# Side-chain choices for a minibinder against a DUF4376 protein

The target is a protein containing DUF4376, a domain of unknown function. Its site is a helical surface where hydrophobic side chains lie among charged ones, and the binder is a 63-residue miniprotein.

Target sequence, possibly a single domain of the protein: MTVIRRDTAPADERVAAATAADDRAFRDVVNAERTRRLTLGVDVDIPGYGWVALEGREQDQRGILGLRIEAETRVGDADQTPFPFMDREDVAHSLTPAQMVALARLGQAWVQLVFAASWAIKAADPRPADPTDDALWPPNARRPV

Starting binder: MIEEIAKEAIEVIKKSKTIDSAQEVVVKGVAKLRKSGDISDKEEIKEIAIELIDKVLEVFLNL

Predicted complex (target, then binder):
Amino acid sequence: MTVIRRDTAPADERVAAATAADDRAFRDVVNAERTRRLTLGVDVDIPGYGWVALEGREQDQRGILGLRIEAETRVGDADQTPFPFMDREDVAHSLTPAQMVALARLGQAWVQLVFAASWAIKAADPRPADPTDDALWPPNARRPV
Amino acid sequence: MIEEIAKEAIEVIKKSKTIDSAQEVVVKGVAKLRKSGDISDKEEIKEIAIELIDKVLEVFLNL
Repeated sequence: MTVIRRDTAPADERVAAATAADDRAFRDVVNAERTRRLTLGVDVDIPGYGWVALEGREQDQRGILGLRIEAETRVGDADQTPFPFMDREDVAHSLTPAQMVALARLGQAWVQLVFAASWAIKAADPRPADPTDDALWPPNARRPV
Repeated sequence: MIEEIAKEAIEVIKKSKTIDSAQEVVVKGVAKLRKSGDISDKEEIKEIAIELIDKVLEVFLNL
């Protein structure tokens, strides 16, 4: 079976290939912007505790999911042993297990919103002219000054 | 039981696209493993939990 070169393809096959390439390039731009926004992170306000500066890189997302499971276990065991947590600004926190669950859920909710924005942008018709426009994304919120 | 937890959590994340719902499946599954007594080693249960998290997160990141 011989691989057919693109410059010999029928005109409708060339249009389909160019459309597919444009679609991939757009999705790559959206994914890169998503990664950039996740990397910038978010500040969250834990009820009864205060503000914590979260990182949102893939390894940070994995870490907070693991902490949530450990914290939920302590809540279920009525174990009040606090969790140390070092935030994005190098502030050390001491969180009750319930506060650690709250932190993880707030961080997960924000990550969810960022991914949902990326999915909406990819599905939009017509495409937004600038997929990096702040209006299309949830904020990288920062604690009030 | 571990495979069933992973399957359910992955089904939830694919259907709902909601990480919190999939994480709830993992939390409840791990609690059930602890209560069953089938695995008495706390470190082994922790390793299982980490593996479940990795599976769920990998699916979520590729949605």

The binder's second and third helices lie across target L65 and I69, which are flanked by R62, R68, E70 and E72. Target Q108, Q112, F115 and W119 form one end of the site, and T73 and D77 the other.

All structures here are computed, and the outcomes come from scoring their interfaces rather than from measurement. Each trial is compared with the working design, the best sequence so far, which changes only when a trial beats it. Substitutions always refer to the binder.

## The charged rim and the aromatic end

Trial 1 makes E24→D/L63→E, and predicted affinity is much lower. Binder E24 forms a salt bridge with target R68, while L63 rests against target W119. Aspartate shortens the reach to the arginine, and glutamate puts a charge beside an aromatic ring. The variant cannot be placed reliably on the target, so neither explanation can be checked.

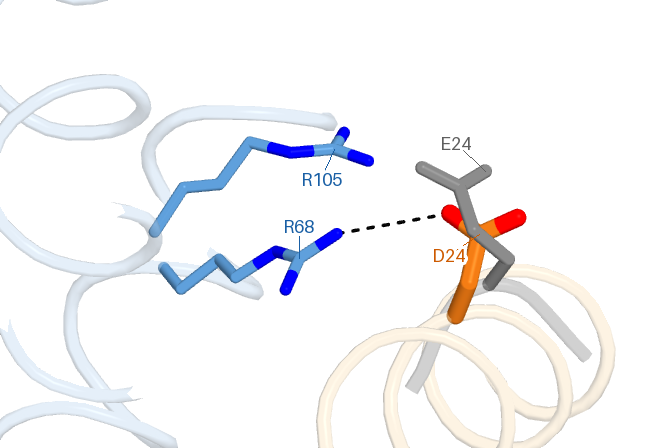
Binder E24→D near target R68 and R105, with the old side chain gray, the new one orange and target residues blue. Dashes in these pictures mark polar contacts in a single prediction; the description keeps to bonds found in a majority of the models.

Trial 2, E24→Q/V27→K/D54→E, scores below the working design. The salt bridges from binder 24 to target R68 and from binder 54 to target R62 both fade to glancing contacts, while K27 lies against target E72 as valine did. Binder Q23 also trades its hold on target L65 for a hydrogen bond to Q108, so the cost may be spread over several positions.

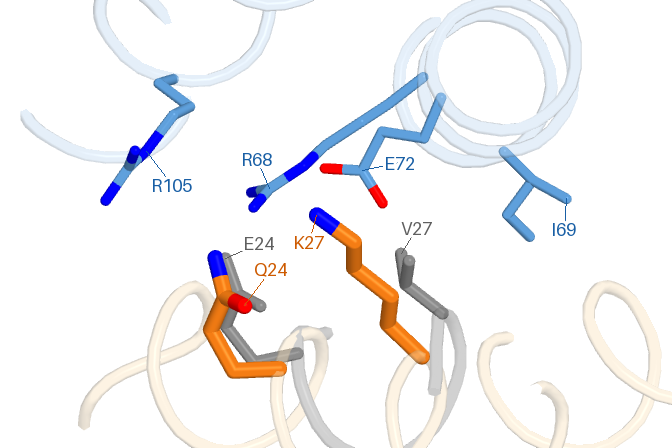
Binder E24→Q/V27→K with target R68, I69, E72 and R105.

In trial 3, K46→A/D54→E/F60→M is computed to be unfavorable. Alanine gives up the salt bridge to target E70, and E54 touches target R62 without pairing with its charge. The binder's F60 ring spans target Q112, F115 and W119, whereas methionine keeps only F115. A flexible chain probably covers this patch less well than a broad ring, though the lost salt bridges may matter too.

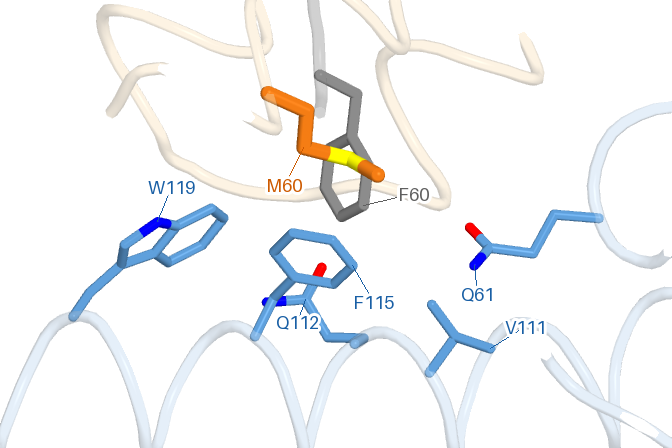
Binder F60→M with target Q61, V111, Q112, F115 and W119.

## The central patch and its neighbors

Trial 4 tries R34→Q/I53→K and scores far below the working design. No dependable binding pose emerges. Glutamine cannot reproduce the salt bridge from binder R34 to target D77. Lysine brings a charge to where I53 covers target L65 and I69, and shielding that charge from water would probably be costly.

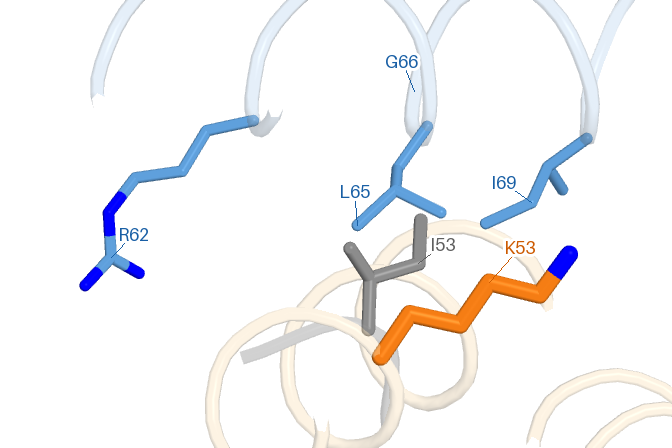
Binder I53→K with target R62, L65, G66 and I69.

With K17→I/L57→R in trial 5, predicted affinity is again much lower, and the binder's position is uncertain. In the working design, binder K17 lies on target W119 and hydrogen-bonds to Q112 through its backbone. Binder L57 nestles among target Q61, R62 and L65, where an arginine would plausibly be both crowded and repelled by R62.

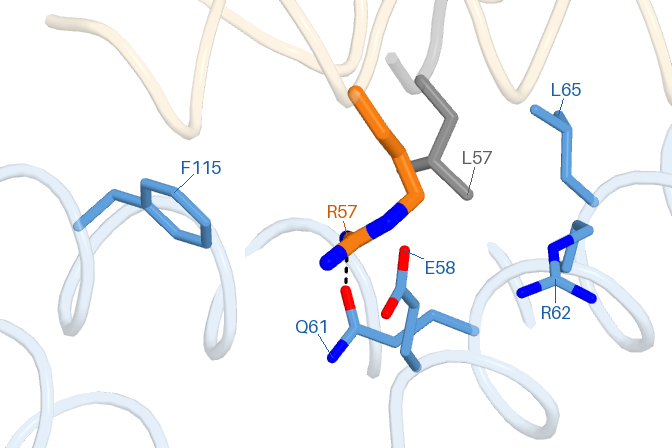
Binder L57→R with target E58, Q61, R62, L65 and F115.

Trial 6, A49→H/L57→D, is computed to be strongly unfavorable, with no trustworthy pose. Aspartate might seem a match for target R62, but it removes the leucine's nonpolar cover over L65. Histidine, meanwhile, needs far more room than binder A49 takes up against target I69. Either could be responsible.

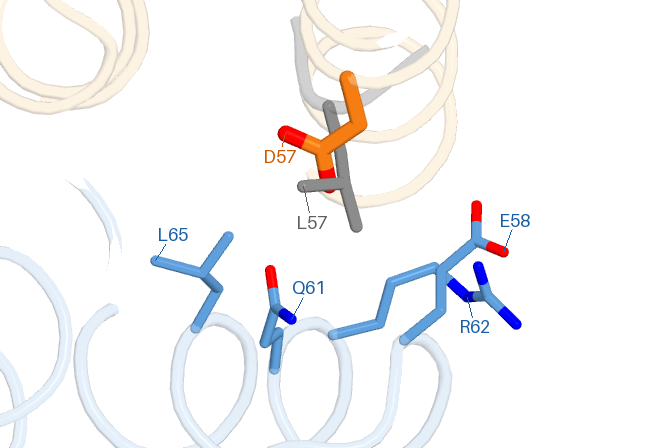
Binder L57→D with target E58, Q61, R62 and L65.

The pair I53→W/F60→Y in trial 7 scores far below the working design. Tryptophan is much bulkier than the isoleucine on target L65 and I69, and tyrosine adds a hydroxyl to the ring beside target F115 and W119. Crowding is a reasonable guess, but the complex is too uncertain to show it.

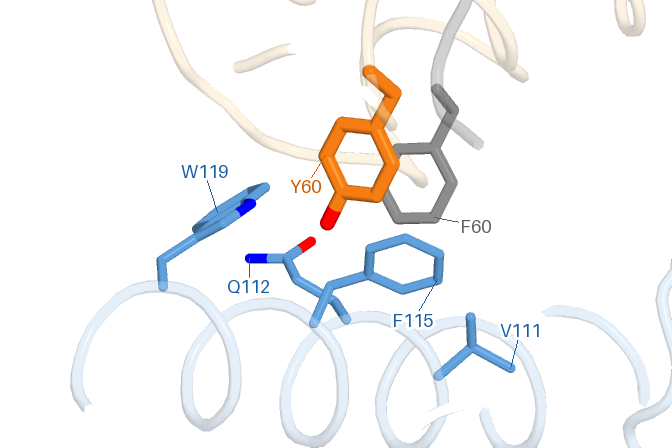
Binder F60→Y with target V111, Q112, F115 and W119.

Trial 8 combines D20→N/A49→E/I53→M, and predicted affinity is far lower. Asparagine removes the charge with which binder D20 bridges target R68 and R105. Glutamate puts a charge beside target I69, and methionine replaces a compact, branched contact with a longer, floppier one. Without a settled pose, these effects cannot be separated.

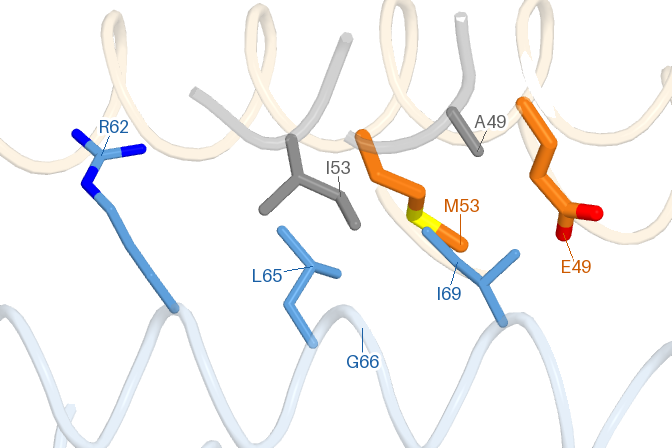
Binder I53→M/A49→E with target R62, L65, G66 and I69.

## Along the second helix

In trial 9, V26→I/R34→D scores below the working design. Binder 26 only grazes target I69 with either side chain. The clearer change is at binder 34, where arginine lies on target T73 and pairs with D77, but aspartate makes no lasting contact. Losing that pair is a likely cause, although binder K17 also loses its backbone hydrogen bond to target Q112.

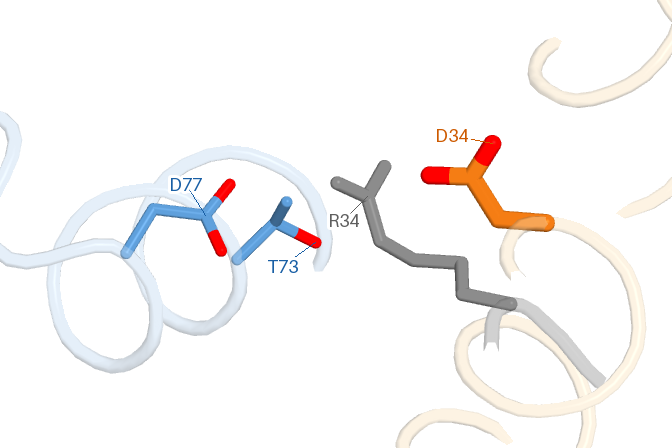
Binder R34→D with target T73 and D77.

For trial 10, E24→M/R34→Y, predicted affinity is much lower. Both substitutions remove a charge from the binder, one paired with target R68 and the other with D77. The larger nonpolar surfaces apparently do not compensate, and the prediction fails to settle on a pose.

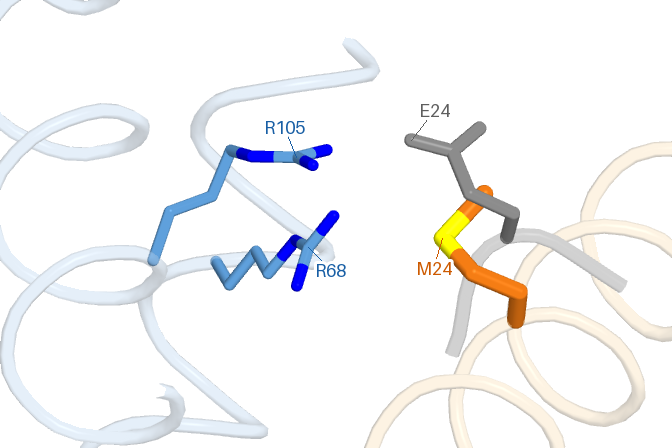
Binder E24→M with target R68 and R105.

Trial 11 makes T18→D/Q23→M and scores far above the working design. Binder 18 only brushes target Q112 before and after. Binder Q23 touches target L65 and R68 and hydrogen-bonds to the L65 backbone, whereas methionine gives up that bond and lies across both L65 and I69. Covering this hydrophobic pair with a nonpolar chain is the likeliest source of the gain. Both substitutions enter the working design.

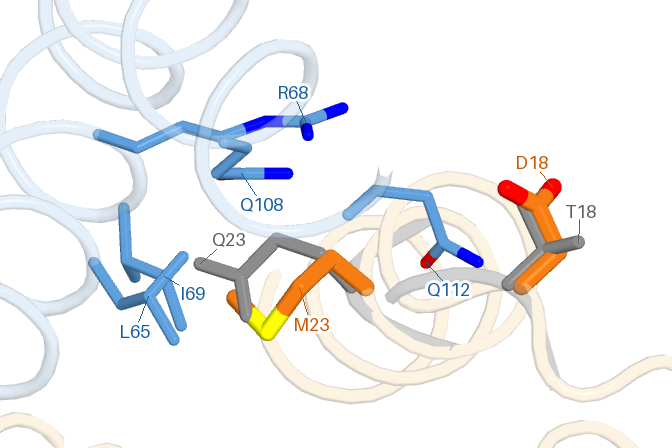
Binder Q23→M/T18→D with target L65, R68, I69, Q108 and Q112.

Trial 12, E24→Q/K46→P/L63→I, is computed to be unfavorable. Binder I63 keeps the contact with target W119, but the salt bridges from binder 24 to target R68 and from binder 46 to target E70 disappear. Proline may also disturb the third helix. A new hydrogen bond from binder D18 to target Q112 is not enough to offset the changes.

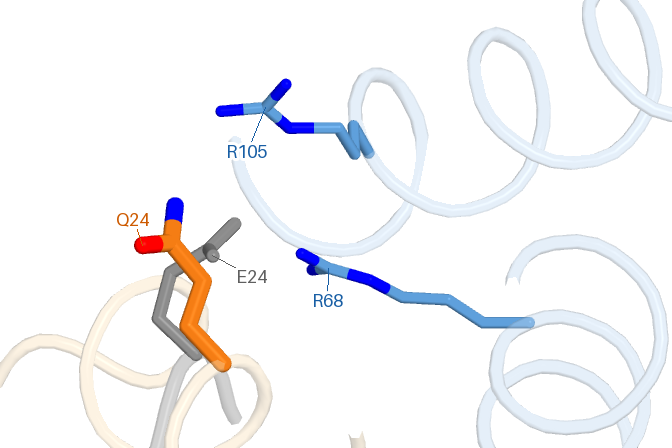
Binder E24→Q with target R68 and R105.

With E24→A/I53→V in trial 13, predicted affinity is essentially unchanged, and the working design stays. Binder V53 still covers target L65 and I69 and also touches R62, while binder V30 comes into contact with I69. Alanine loses the salt bridge to target R68, so that bridge looks dispensable unless the valine is compensating. Earlier losses involving position 24 may therefore owe more to the accompanying substitutions.

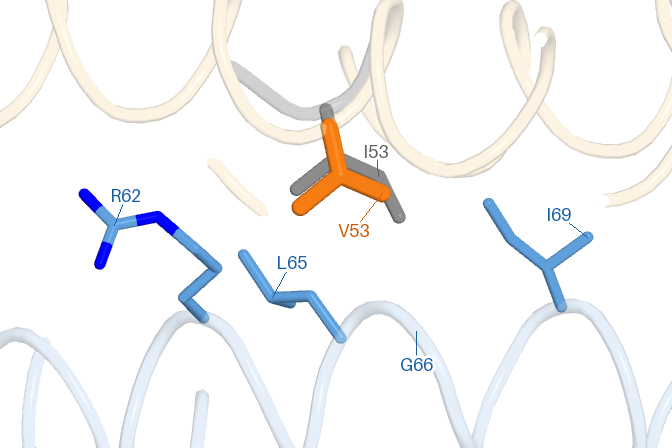
Binder I53→V with target R62, L65, G66 and I69.

## Around target R62 and R68

Trial 14 introduces V27→I/L57→M, and predicted affinity is higher. Binder I27 keeps the contact with target E72 and extends to R68. Binder M57 stays on target R62 and L65 and also reaches Q61 in this model. Both remain nonpolar while reaching a little farther, which may improve the fit, and the pair is carried forward.

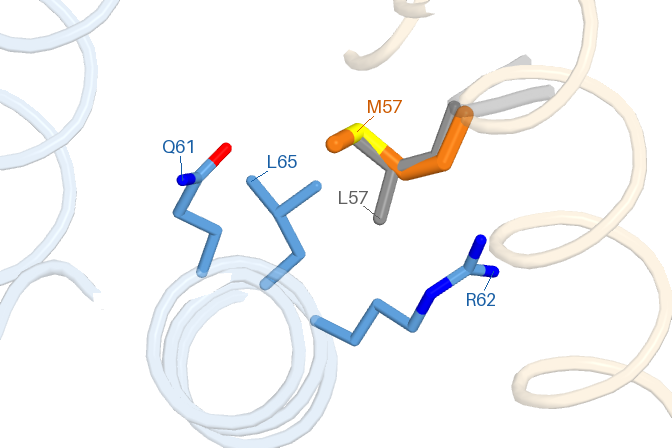
Binder L57→M with target Q61, R62 and L65.

In trial 15, D20→E/D54→N/L61→E scores above the working design. The longer binder E20 retains the salt bridges to target R68 and R105 and adds a hydrogen bond to Q108. Binder N54 lets go of target R62, but E61 now pairs with that arginine while still lying against F115. The new contacts seem to outweigh the proximity of E61 to the like-charged target E58. All three substitutions are kept.

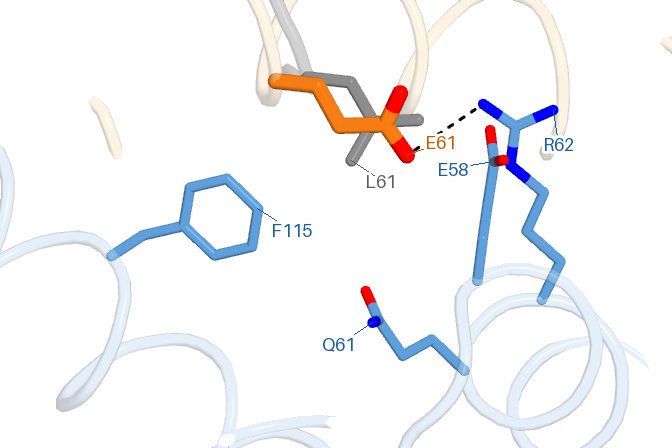
Binder L61→E with target E58, Q61, R62 and F115.

Trial 16, I27→M/M57→E, is computed to be strongly unfavorable. Both new side chains touch the same target residues as before, so their contacts alone do not explain it. Binder E57 forms no salt bridge with target R62 and holds a charge against L65, a probable cost consistent with the aspartate and arginine trials. Elsewhere, binder I19 loses its packing against target L65, Q108 and Q112.

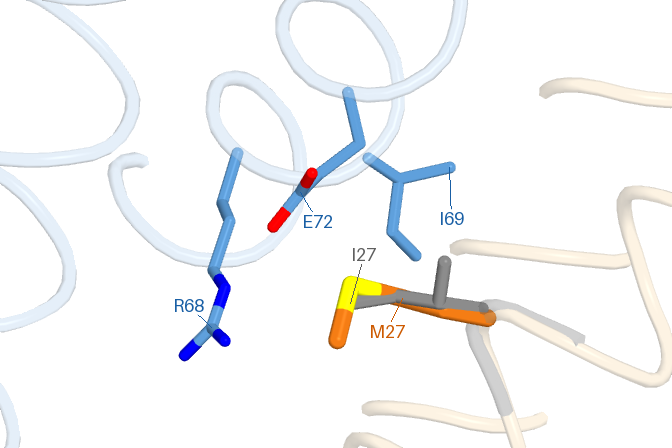
Binder I27→M with target R68, I69 and E72.

## The L65 face and the adjoining loop

With I19→K/M57→F in trial 17, predicted affinity is lower. Binder K19 keeps the backbone hydrogen bond to target Q112 and the contact with Q108, but no longer packs against L65 or Q112. Binder F57 also leaves L65, lying instead against target E58, Q61 and R62. Both withdraw cover from the same leucine, suggesting that shape matters at 57 as well as hydrophobicity.

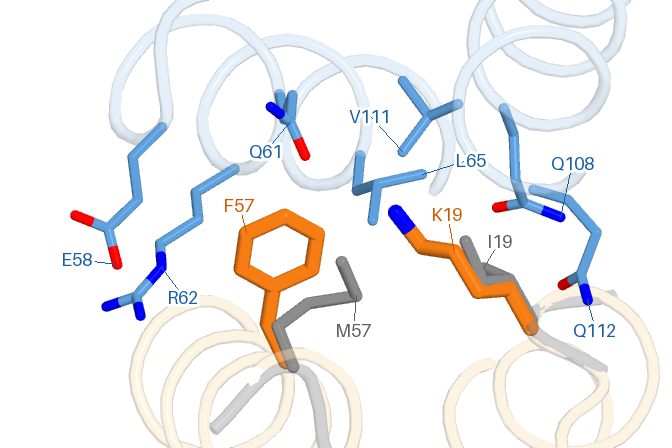
Binder I19→K/M57→F with target E58, Q61, R62, L65, Q108, V111 and Q112.

Trial 18 restores starting residues with M23→Q/N54→D/E61→L and scores far below the working design. Binder Q23 hydrogen-bonds to target Q108 and still touches L65, but leaves I69. Binder L61 lies on target E58 and F115 and cannot pair with R62, while D54 only skims that arginine. The hydrophobic contact and the salt bridge go together, so the loss cannot be assigned to just one.

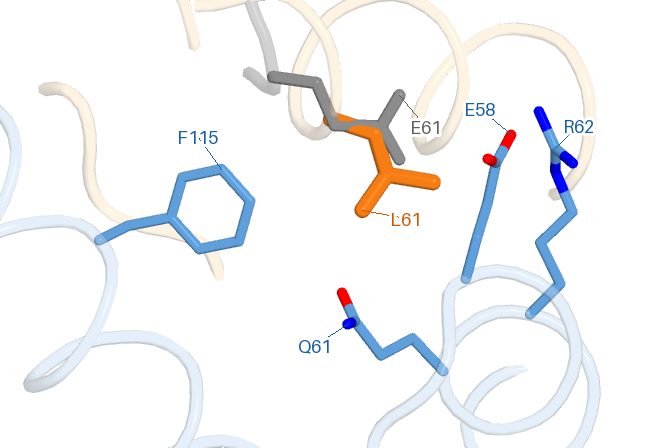
Binder E61→L with target E58, Q61, R62 and F115.

Trial 19, D18→T/N54→D, scores about level with the working design, which is retained. Binder 18 stays at the fringe of target Q112, and D54 regains its salt bridge to target R62 without a net benefit. Unless the two effects cancel, neither position matters much here. That points to Q23→M for the gain in trial 11, and to positions 20 and 61 in trial 15.

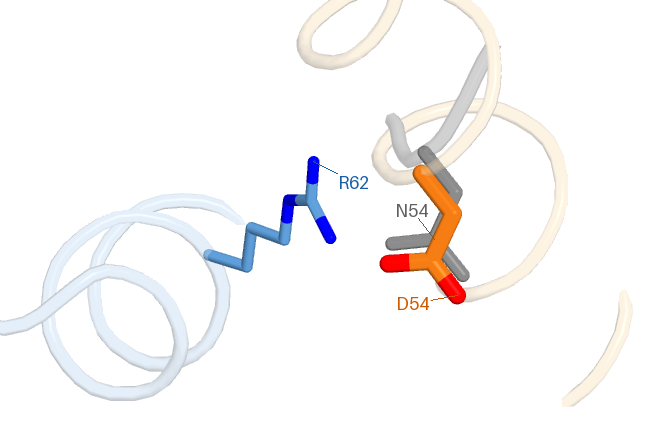
Binder N54→D with target R62.

## The whole interface

The best design is the one from trial 15, carrying T18→D/D20→E/Q23→M/V27→I/D54→N/L57→M/L61→E. Its interface is modelled with confidence, and its predicted affinity is much higher than that of the starting binder.

Final binder: MIEEIAKEAIEVIKKSKDIESAMEVVIKGVAKLRKSGDISDKEEIKEIAIELINKVMEVFENL

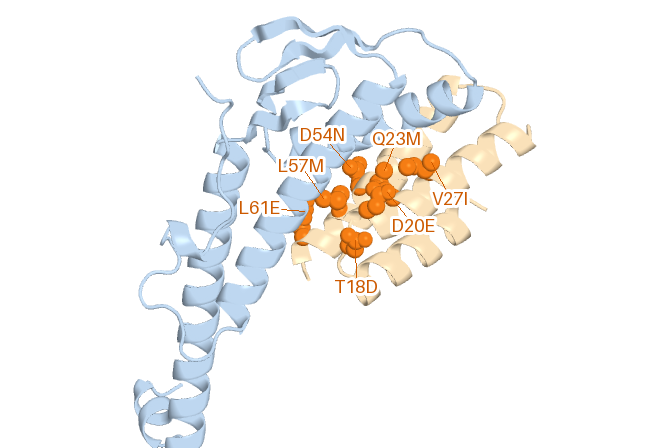
The final complex, with the target pale blue, the binder pale orange and side chains that differ from the start as orange spheres.

The predictions favor close nonpolar cover over target L65 and I69. On the binder, that means methionine at 23, isoleucine at 19, a small residue at 49, isoleucine or valine at 53, and methionine or leucine at 57. Binder I27 extends the packing toward target R68 and E72, while F60, K17 and L63 cover the end around W119.

Around this center, the predictions favor complementary charges: binder E20 for target R68 and R105, E61 for R62, R34 for D77, and K46 for E70. Binder positions 18, 24 and 54 appear to tolerate some change, so a salt bridge is not automatically a gain.

The clearest things to avoid are a charge at binder 57, a charged or bulky residue at 49 or 53, and the loss of R34 or F60. Every trial changes several residues together, so these preferences remain inferences from combinations.